User: How does a small helical binder cover a site where greasy and aromatic side chains lie among charged groups and exposed backbone? The target is inositol-1,4,5-trisphosphate 5-phosphatase 1 from Symbiodiniaceae.

Target sequence: MSVTLSAGLKRGKKFCNESFAWFQNLIRCEDGSEMPATELSNTLIGLYFSASWCPPCQYFVHILAQGYRAIREVHGPQAFEVILVPLDVDEKLWELHMSKMPWLSIPLKNREVIVKLFTAHCITEAPRLMILDSQGTTVVENAWGGDHGFGFGLDPLHAYEKLIEELQKMQRGREENDPIEEEPSDVED

Starting minibinder, 64 residues: MKKSILKVFDNTESEASKELWKILAEVRSQGSEEEYAKVLELFMDLAEESENLEEAIEKFIEAL

Modelled complex:
Amino acid sequence: MSVTLSAGLKRGKKFCNESFAWFQNLIRCEDGSEMPATELSNTLIGLYFSASWCPPCQYFVHILAQGYRAIREVHGPQAFEVILVPLDVDEKLWELHMSKMPWLSIPLKNREVIVKLFTAHCITEAPRLMILDSQGTTVVENAWGGDHGFGFGLDPLHAYEKLIEELQKMQRGREENDPIEEEPSDVED
Amino acid sequence: MKKSILKVFDNTESEASKELWKILAEVRSQGSEEEYAKVLELFMDLAEESENLEEAIEKFIEAL
């Protein structure tokens, strides 16, 4: 099971189970209020690996913030959440970096959580955006930009809508027994 | 003298951040997840003792 964690008889990667409990508490970037990660109930959740000392991260944060607000305006506040996973050195600069963000953060002091997230996803550059589903399963490994097909680095609202559409098609196909479509021996898909 | 001034105007954070990412990428490509995590933890330990990224990176490279 490479991207989707299916329950059942086979063991998958243990990083993202059905619970966000090991993220511990998150803080709201706007006001510093805390909430347990177990209260996350969003359709999709972005993990945003970033740091205040990272110049490209300064540019991407504006694109993501605009898209975050747009997604939630159009599809509701439960549609999308973002969690900053910071690699900052200076706490004051981290706090200033957060002031541009309308979402949540792993507290900088929660080093065990930060190290675990960086390690599990082999983060070797920033900015990096990953997309998780509501169960914590990775559905997009690198959504920041480039040739990944979903384009969160350019137009997060459009990327969100395309991703939701693709995920819904996958679920409907599984719920409706395999459609009786005759395929030639060559598979085009 | 001109190099000193240019170093201050150069994005020192950008150069230091490139070094950090290069080290992490090399450790990940050559080592295990456990080794990557140890190296990252070392960086974070040294960052807590440092005033800024450049100082943290200098200590980090020296400790490797």

Reply: It has to bury the nonpolar surface without leaving polar groups stranded. At the start, the binder's helix 2 lies against target Trp53 and the loop around Thr124, while helix 3 covers target Leu87, Val115 and Phe118 and offers acidic side chains to Arg111. All structures and binding changes here are computed predictions, not laboratory measurements.

User: Following Met44 to Glu and Glu48 to Asp in the binder, how does binding compare with the starting design?

Reply: It is predicted to be far worse, so the start remains our template, the best design so far. On helix 3, Met44 rests against target Leu87, Arg111 and Ile114, and Glu48 forms a salt bridge with that arginine. The variant has no reliable bound arrangement. Burying a charge and shortening the acid could each be costly, but their effects are not separated.

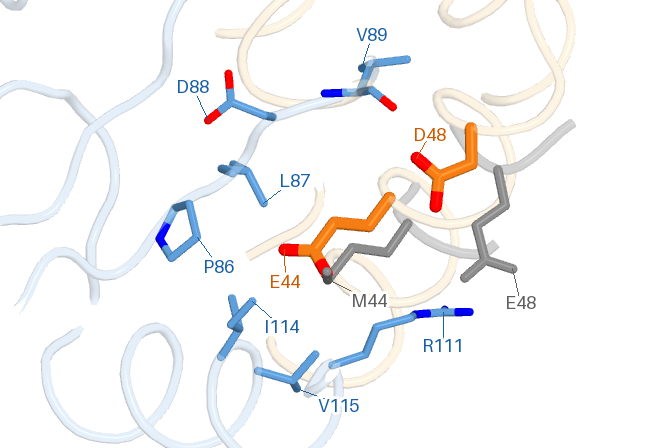
Met44 to Glu and Glu48 to Asp are overlaid on the earlier pose near target Leu87, Arg111 and Ile114, with old side chains gray, new ones orange and target residues blue. In every panel, a dashed line is a polar contact in that particular model; a bond that most other predictions lack is treated as absent in the text.

User: Tell me plainly whether Trp21 to Leu helps or harms binding.

Reply: It harms predicted binding greatly, and the template stays. From helix 2, Trp21 reaches target Trp53, Leu87, Phe118 and the loop from Thr124 to Ala126. With leucine, the binder cannot be placed with confidence. A small branched side chain probably cannot span the surface that the broad indole ring covers.

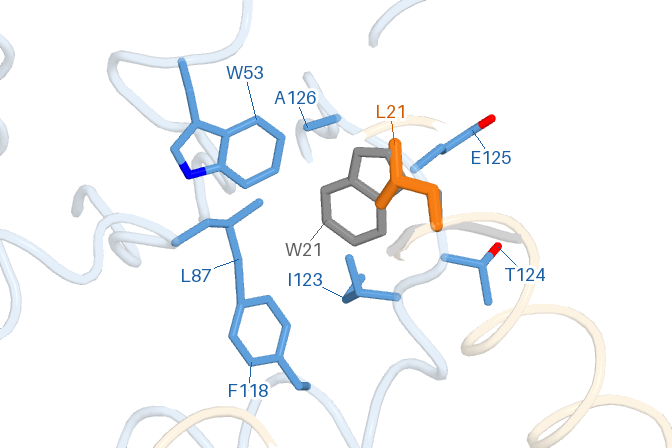
Trp21 to Leu is shown with target Trp53, Leu87 and Phe118.

User: Do Leu20 to Phe and Glu33 to Lys compromise recognition of the target?

Reply: No, predicted recognition improves, and this design becomes the template. On helix 2, Phe20 keeps leucine's contact with target Trp53 and adds Leu87. On helix 3, Glu33 only grazes the target, whereas Lys33 lies against target Thr119 and Cys122 and hydrogen-bonds to the Ala120 backbone.

Binder Trp21 and Phe43 give up target Leu87, while Phe43 gains target Val89 and Met44 gains target Val115. Fuller aromatic packing and a new hydrogen-bond donor may both contribute.

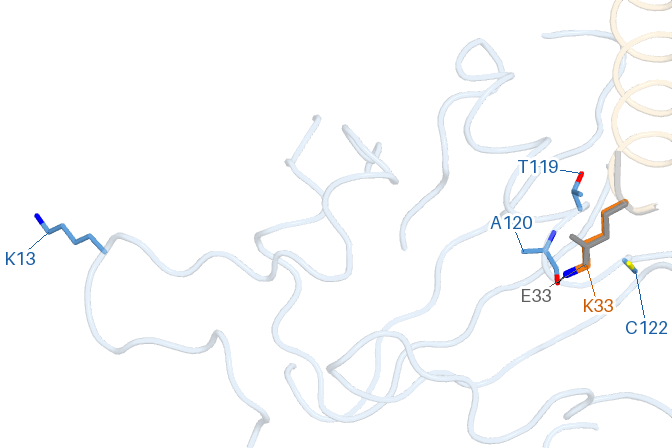
Glu33 to Lys is shown with target Thr119, Ala120 and Cys122.

User: On this template, does Trp21 to Leu represent an improvement in binding?

Reply: No, it is a large predicted regression and is not kept. Tryptophan's contacts with target Trp53, Phe118 and the Thr124 loop give way to an uncertain placement of the whole binder. The neighboring Phe20 apparently cannot stand in for the missing ring.

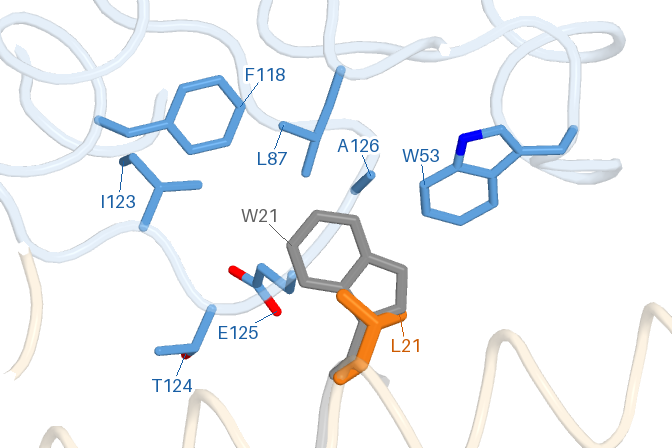
Trp21 to Leu appears beside target Trp53, Phe118 and Thr124.

User: Up, down or flat: binding after Leu24 to His and Lys33 to Tyr?

Reply: Sharply down in the prediction, so the template holds. Leu24, on helix 2, only brushes target Ile123 and Thr124, while Lys33 bonds to the backbone of target Ala120. No dependable complex emerges for the variant. Polar histidine may fit poorly where leucine sits, or tyrosine may forfeit the hydrogen bond.

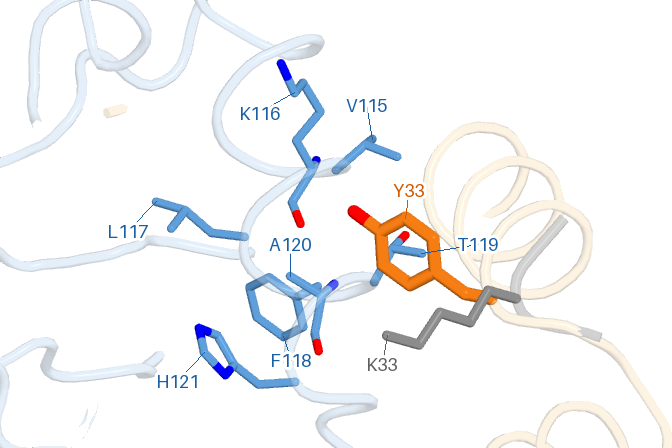
Lys33 to Tyr is overlaid on the earlier pose near target Phe118, Thr119 and Ala120.

User: How does the design with Thr12 to Ile and Glu41 to Met stack up against the template?

Reply: Roughly level in predicted binding, and neither mutation is carried forward. On helix 1, Ile12 reaches target Pro55, where threonine has no lasting contact. On helix 3, Met41 touches target Arg111, Glu112 and Val115, but the hydrogen bond from Glu41's backbone to that arginine disappears. Binder Phe43 and Met44 also lose target Val89 and Val115, respectively, so gains and losses may cancel.

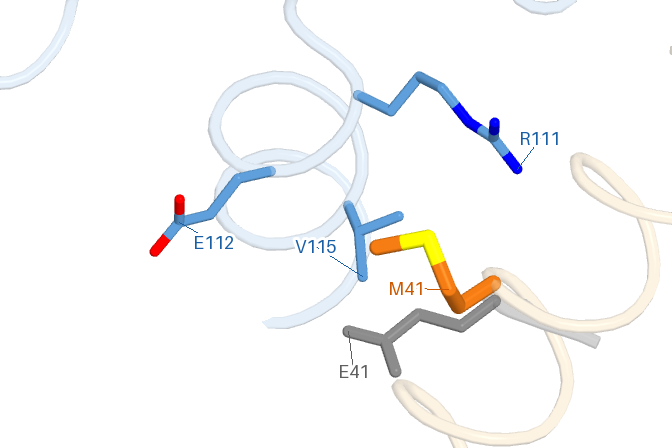
Glu41 to Met is shown with target Arg111, Glu112 and Val115.

User: Following Trp21 to Leu and Glu41 to Pro, how does the binder compare with the template?

Reply: It is expected to bind far worse, and both are dropped. The template uses Trp21 against target Trp53 and Phe118, and Glu41 against target Arg111 and Val115, but the variant has no trustworthy pose. Proline can disrupt a helix, though Leu21 alone already causes a large loss, so its share is unknown.

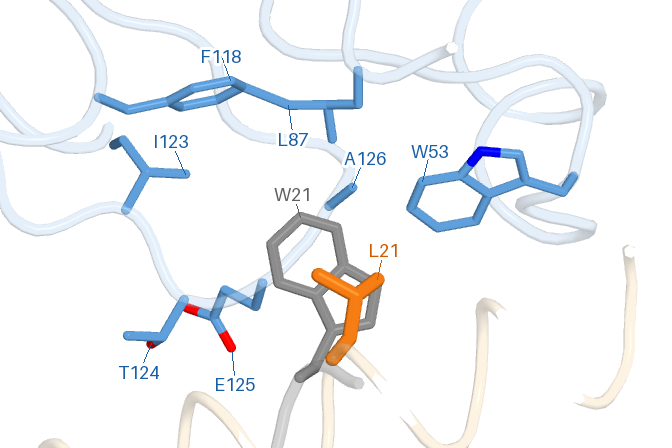
Trp21 to Leu is drawn among target Trp53, Phe118 and Glu125.

User: Do Phe9 to Leu and Trp21 to Phe help or harm?

Reply: They harm predicted binding, leaving the template unchanged. Position 9, on helix 1, makes no consistent target contact with either side chain here. Phe21 keeps target Trp53 and the Thr124 loop but loses Phe118, and binder Met44 loses target Val115. The smaller ring may lack reach, although this pair does not isolate it.

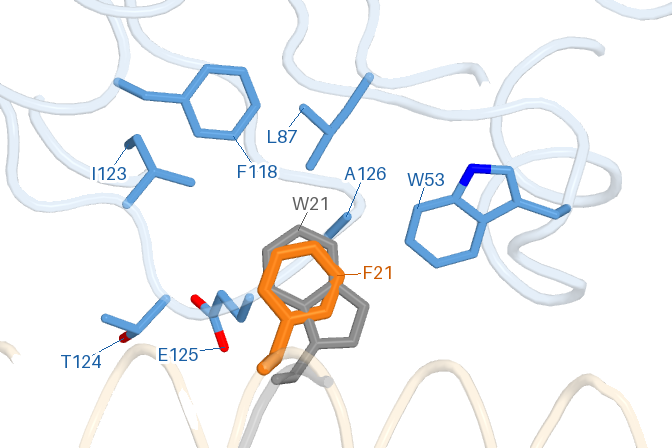
Trp21 to Phe is shown with target Trp53, Phe118 and Thr124.

User: Does Trp21 to Phe alone compromise recognition?

Reply: Yes, modelled recognition is compromised, so Trp21 stays. Phe21 again loses target Phe118, and picking up target Leu87 does not compensate. This mutation is enough for a setback, which suggests that the indole's size matters as well as its aromatic character.

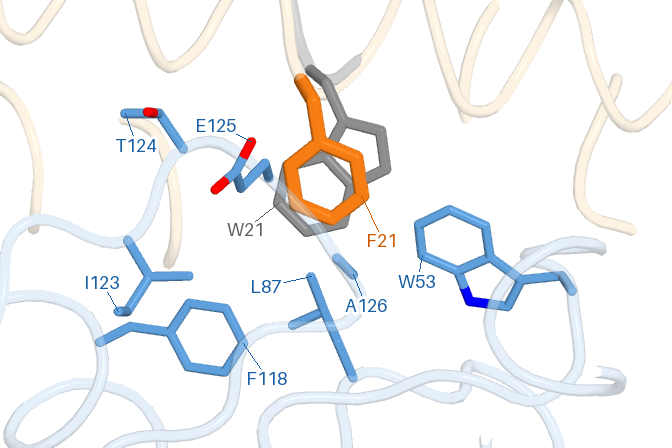
Trp21 to Phe appears beside target Trp53, Leu87 and Phe118.

User: Is the design with Glu13 to Leu and Lys33 to Tyr an improvement?

Reply: No, it is a predicted regression and is set aside. In a binder loop, Glu13 skims target Pro55, while Leu13 has no regular partner. Tyr33 keeps target Thr119 but loses Cys122 and the Ala120 hydrogen bond, although binder Trp21 regains target Leu87. Losing that bond is a plausible cost in both Tyr33 designs, but each carries a second mutation.

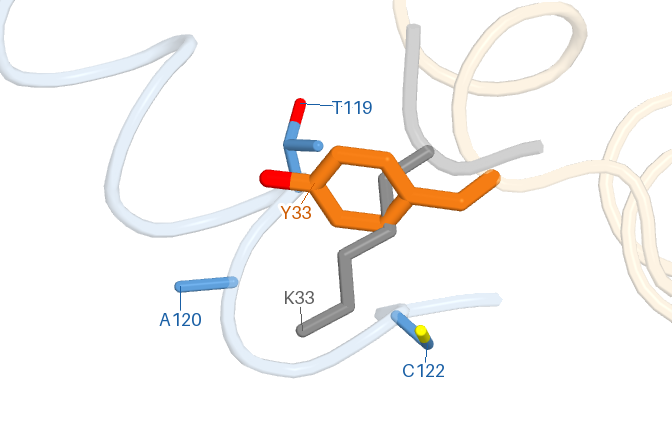
Lys33 to Tyr is shown with target Thr119, Ala120 and Cys122.

User: Is binding up, down or flat after Glu15 to Asn and Arg28 to Lys?

Reply: Up, by prediction, and both helix 2 mutations enter the template. Position 15 has no stable target contact before or after, and Lys28 meets target Cys122 and Thr124 just as arginine does. Binder Phe43 even loses target Val89. The contacts do not explain this gain.

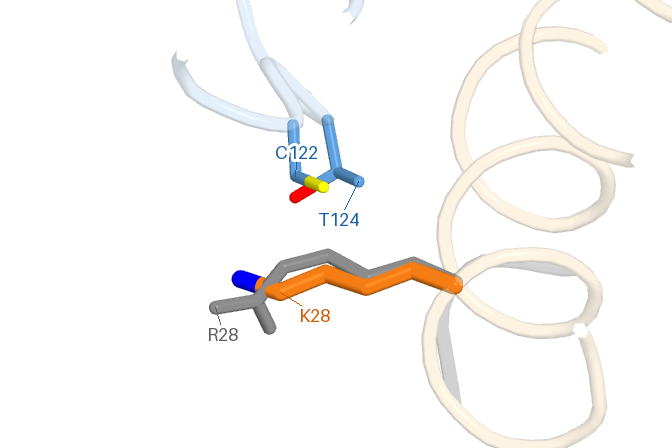
Arg28 to Lys is shown with target Cys122 and Thr124.

User: How does Ile57 to Val stack up against that template?

Reply: Ahead of it in computed binding, so Val57 is carried forward. Neither side chain at this helix 4 position steadily touches the target, but neighboring Ala56 now meets target Val89. Trimming one carbon may let the helix settle closer.

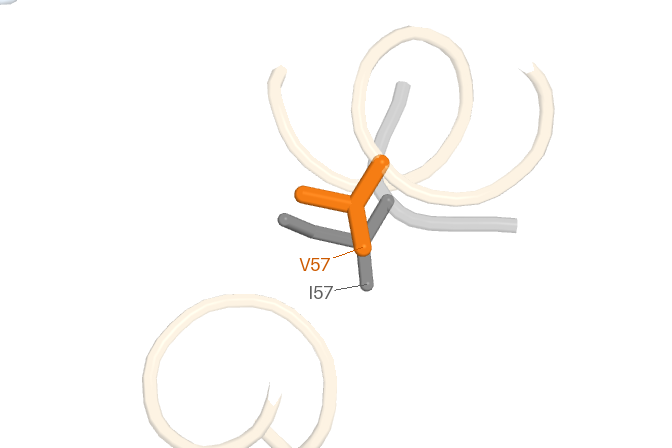
Ile57 to Val is shown with no target residue close enough to draw.

User: Following Trp21 to Leu and Glu35 to Asp, how does binding compare?

Reply: It is predicted to be worse, and the template stands. Leu21 retains target Trp53 and Glu125 but loses Phe118, Thr124 and Ala126. Position 35, on helix 3, has no persistent target contact either way, while binder Tyr36 adds packing against target Ile123. This design keeps a bound pose, and leucine's reduced coverage is the likely cost.

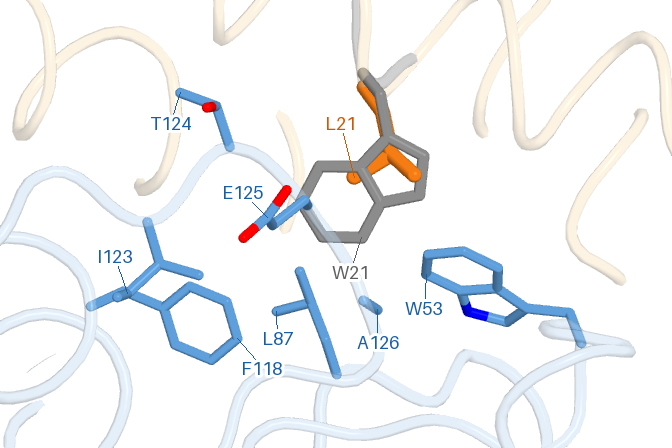
Trp21 to Leu is shown with target Trp53, Phe118, Glu125 and Ala126.

User: Tell me whether Ile5 to Leu with Ala47 to Val helps or harms.

Reply: The pair harms predicted binding and is not adopted. Position 5, on helix 1, makes no regular target contact in either form. On helix 3, Val47 touches target Val89 as alanine does, but binder Ala56 loses that same partner. Valine may crowd the spot or suit the helix less well, though an effect of Leu5 on the fold is also possible.

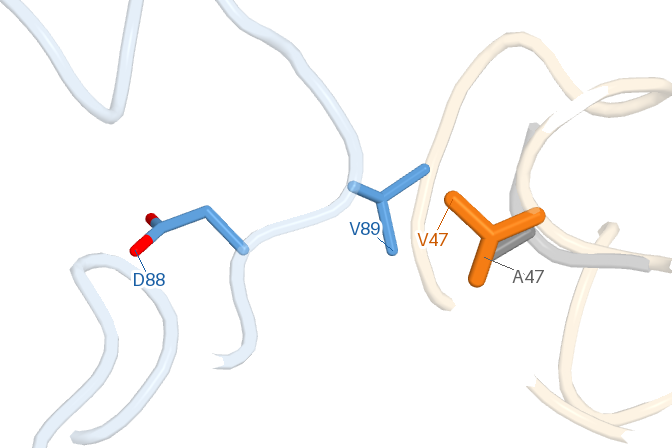
Ala47 to Val is shown with target Asp88 and Val89.

User: Do Glu48 to Ala and Leu53 to Pro compromise recognition?

Reply: No, predicted recognition is about the same, and the template is retained. Ala48 gives up the salt bridge to target Arg111. On helix 4, binder Pro53 keeps leucine's contacts with target Trp53 and Val89 and adds Leu93.

Binder Ser17 and Trp21 gain target Cys54, Trp21 trades target Trp53 for Ile123, and Ala56 loses target Val89. The salt bridge may be dispensable, or the new packing may offset its loss.

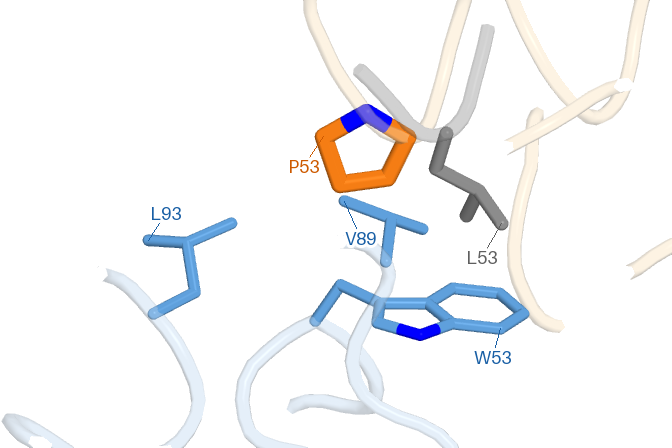
Leu53 to Pro is shown with target Trp53, Val89 and Leu93.

User: Which design comes out best overall?

Reply: The one combining Glu15 to Asn, Leu20 to Phe, Arg28 to Lys, Glu33 to Lys and Ile57 to Val. It is predicted to bind far better than the start, with a confidently modelled interface.

Final sequence: MKKSILKVFDNTESNASKEFWKILAEVKSQGSKEEYAKVLELFMDLAEESENLEEAVEKFIEAL

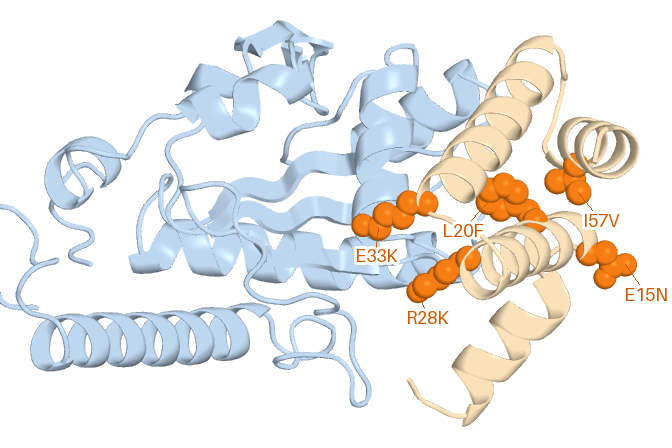
The whole final complex shows the target in pale blue and the binder in pale orange, with side chains that differ from the start as orange spheres.

User: What does this target want from a binder?

Reply: The predictions favor an aromatic center on helix 2. Trp21 has the clearest support, spanning target Trp53, Phe118 and the Thr124 loop, with Phe20 beside it on target Trp53 and Leu87. On helix 3, nonpolar Leu40 and Met44 cover the patch around target Leu87.

Around that center, the favored design bonds Lys33 and Tyr36 to the target backbone at Ala120 and Ile123, lays Lys28 against target Cys122 and Thr124, and pairs Asp45 and Glu48 with target Arg111. None of these is tested alone, and Glu48 may be replaceable. Small Ala47 and Ala56 sit against target Val89, with valine preferred over isoleucine at binder position 57.

The predictions argue most directly against shrinking Trp21. More tentatively, because the mutations come in pairs, they disfavor an acid at binder position 44, histidine at 24, tyrosine at 33 and valine at 47.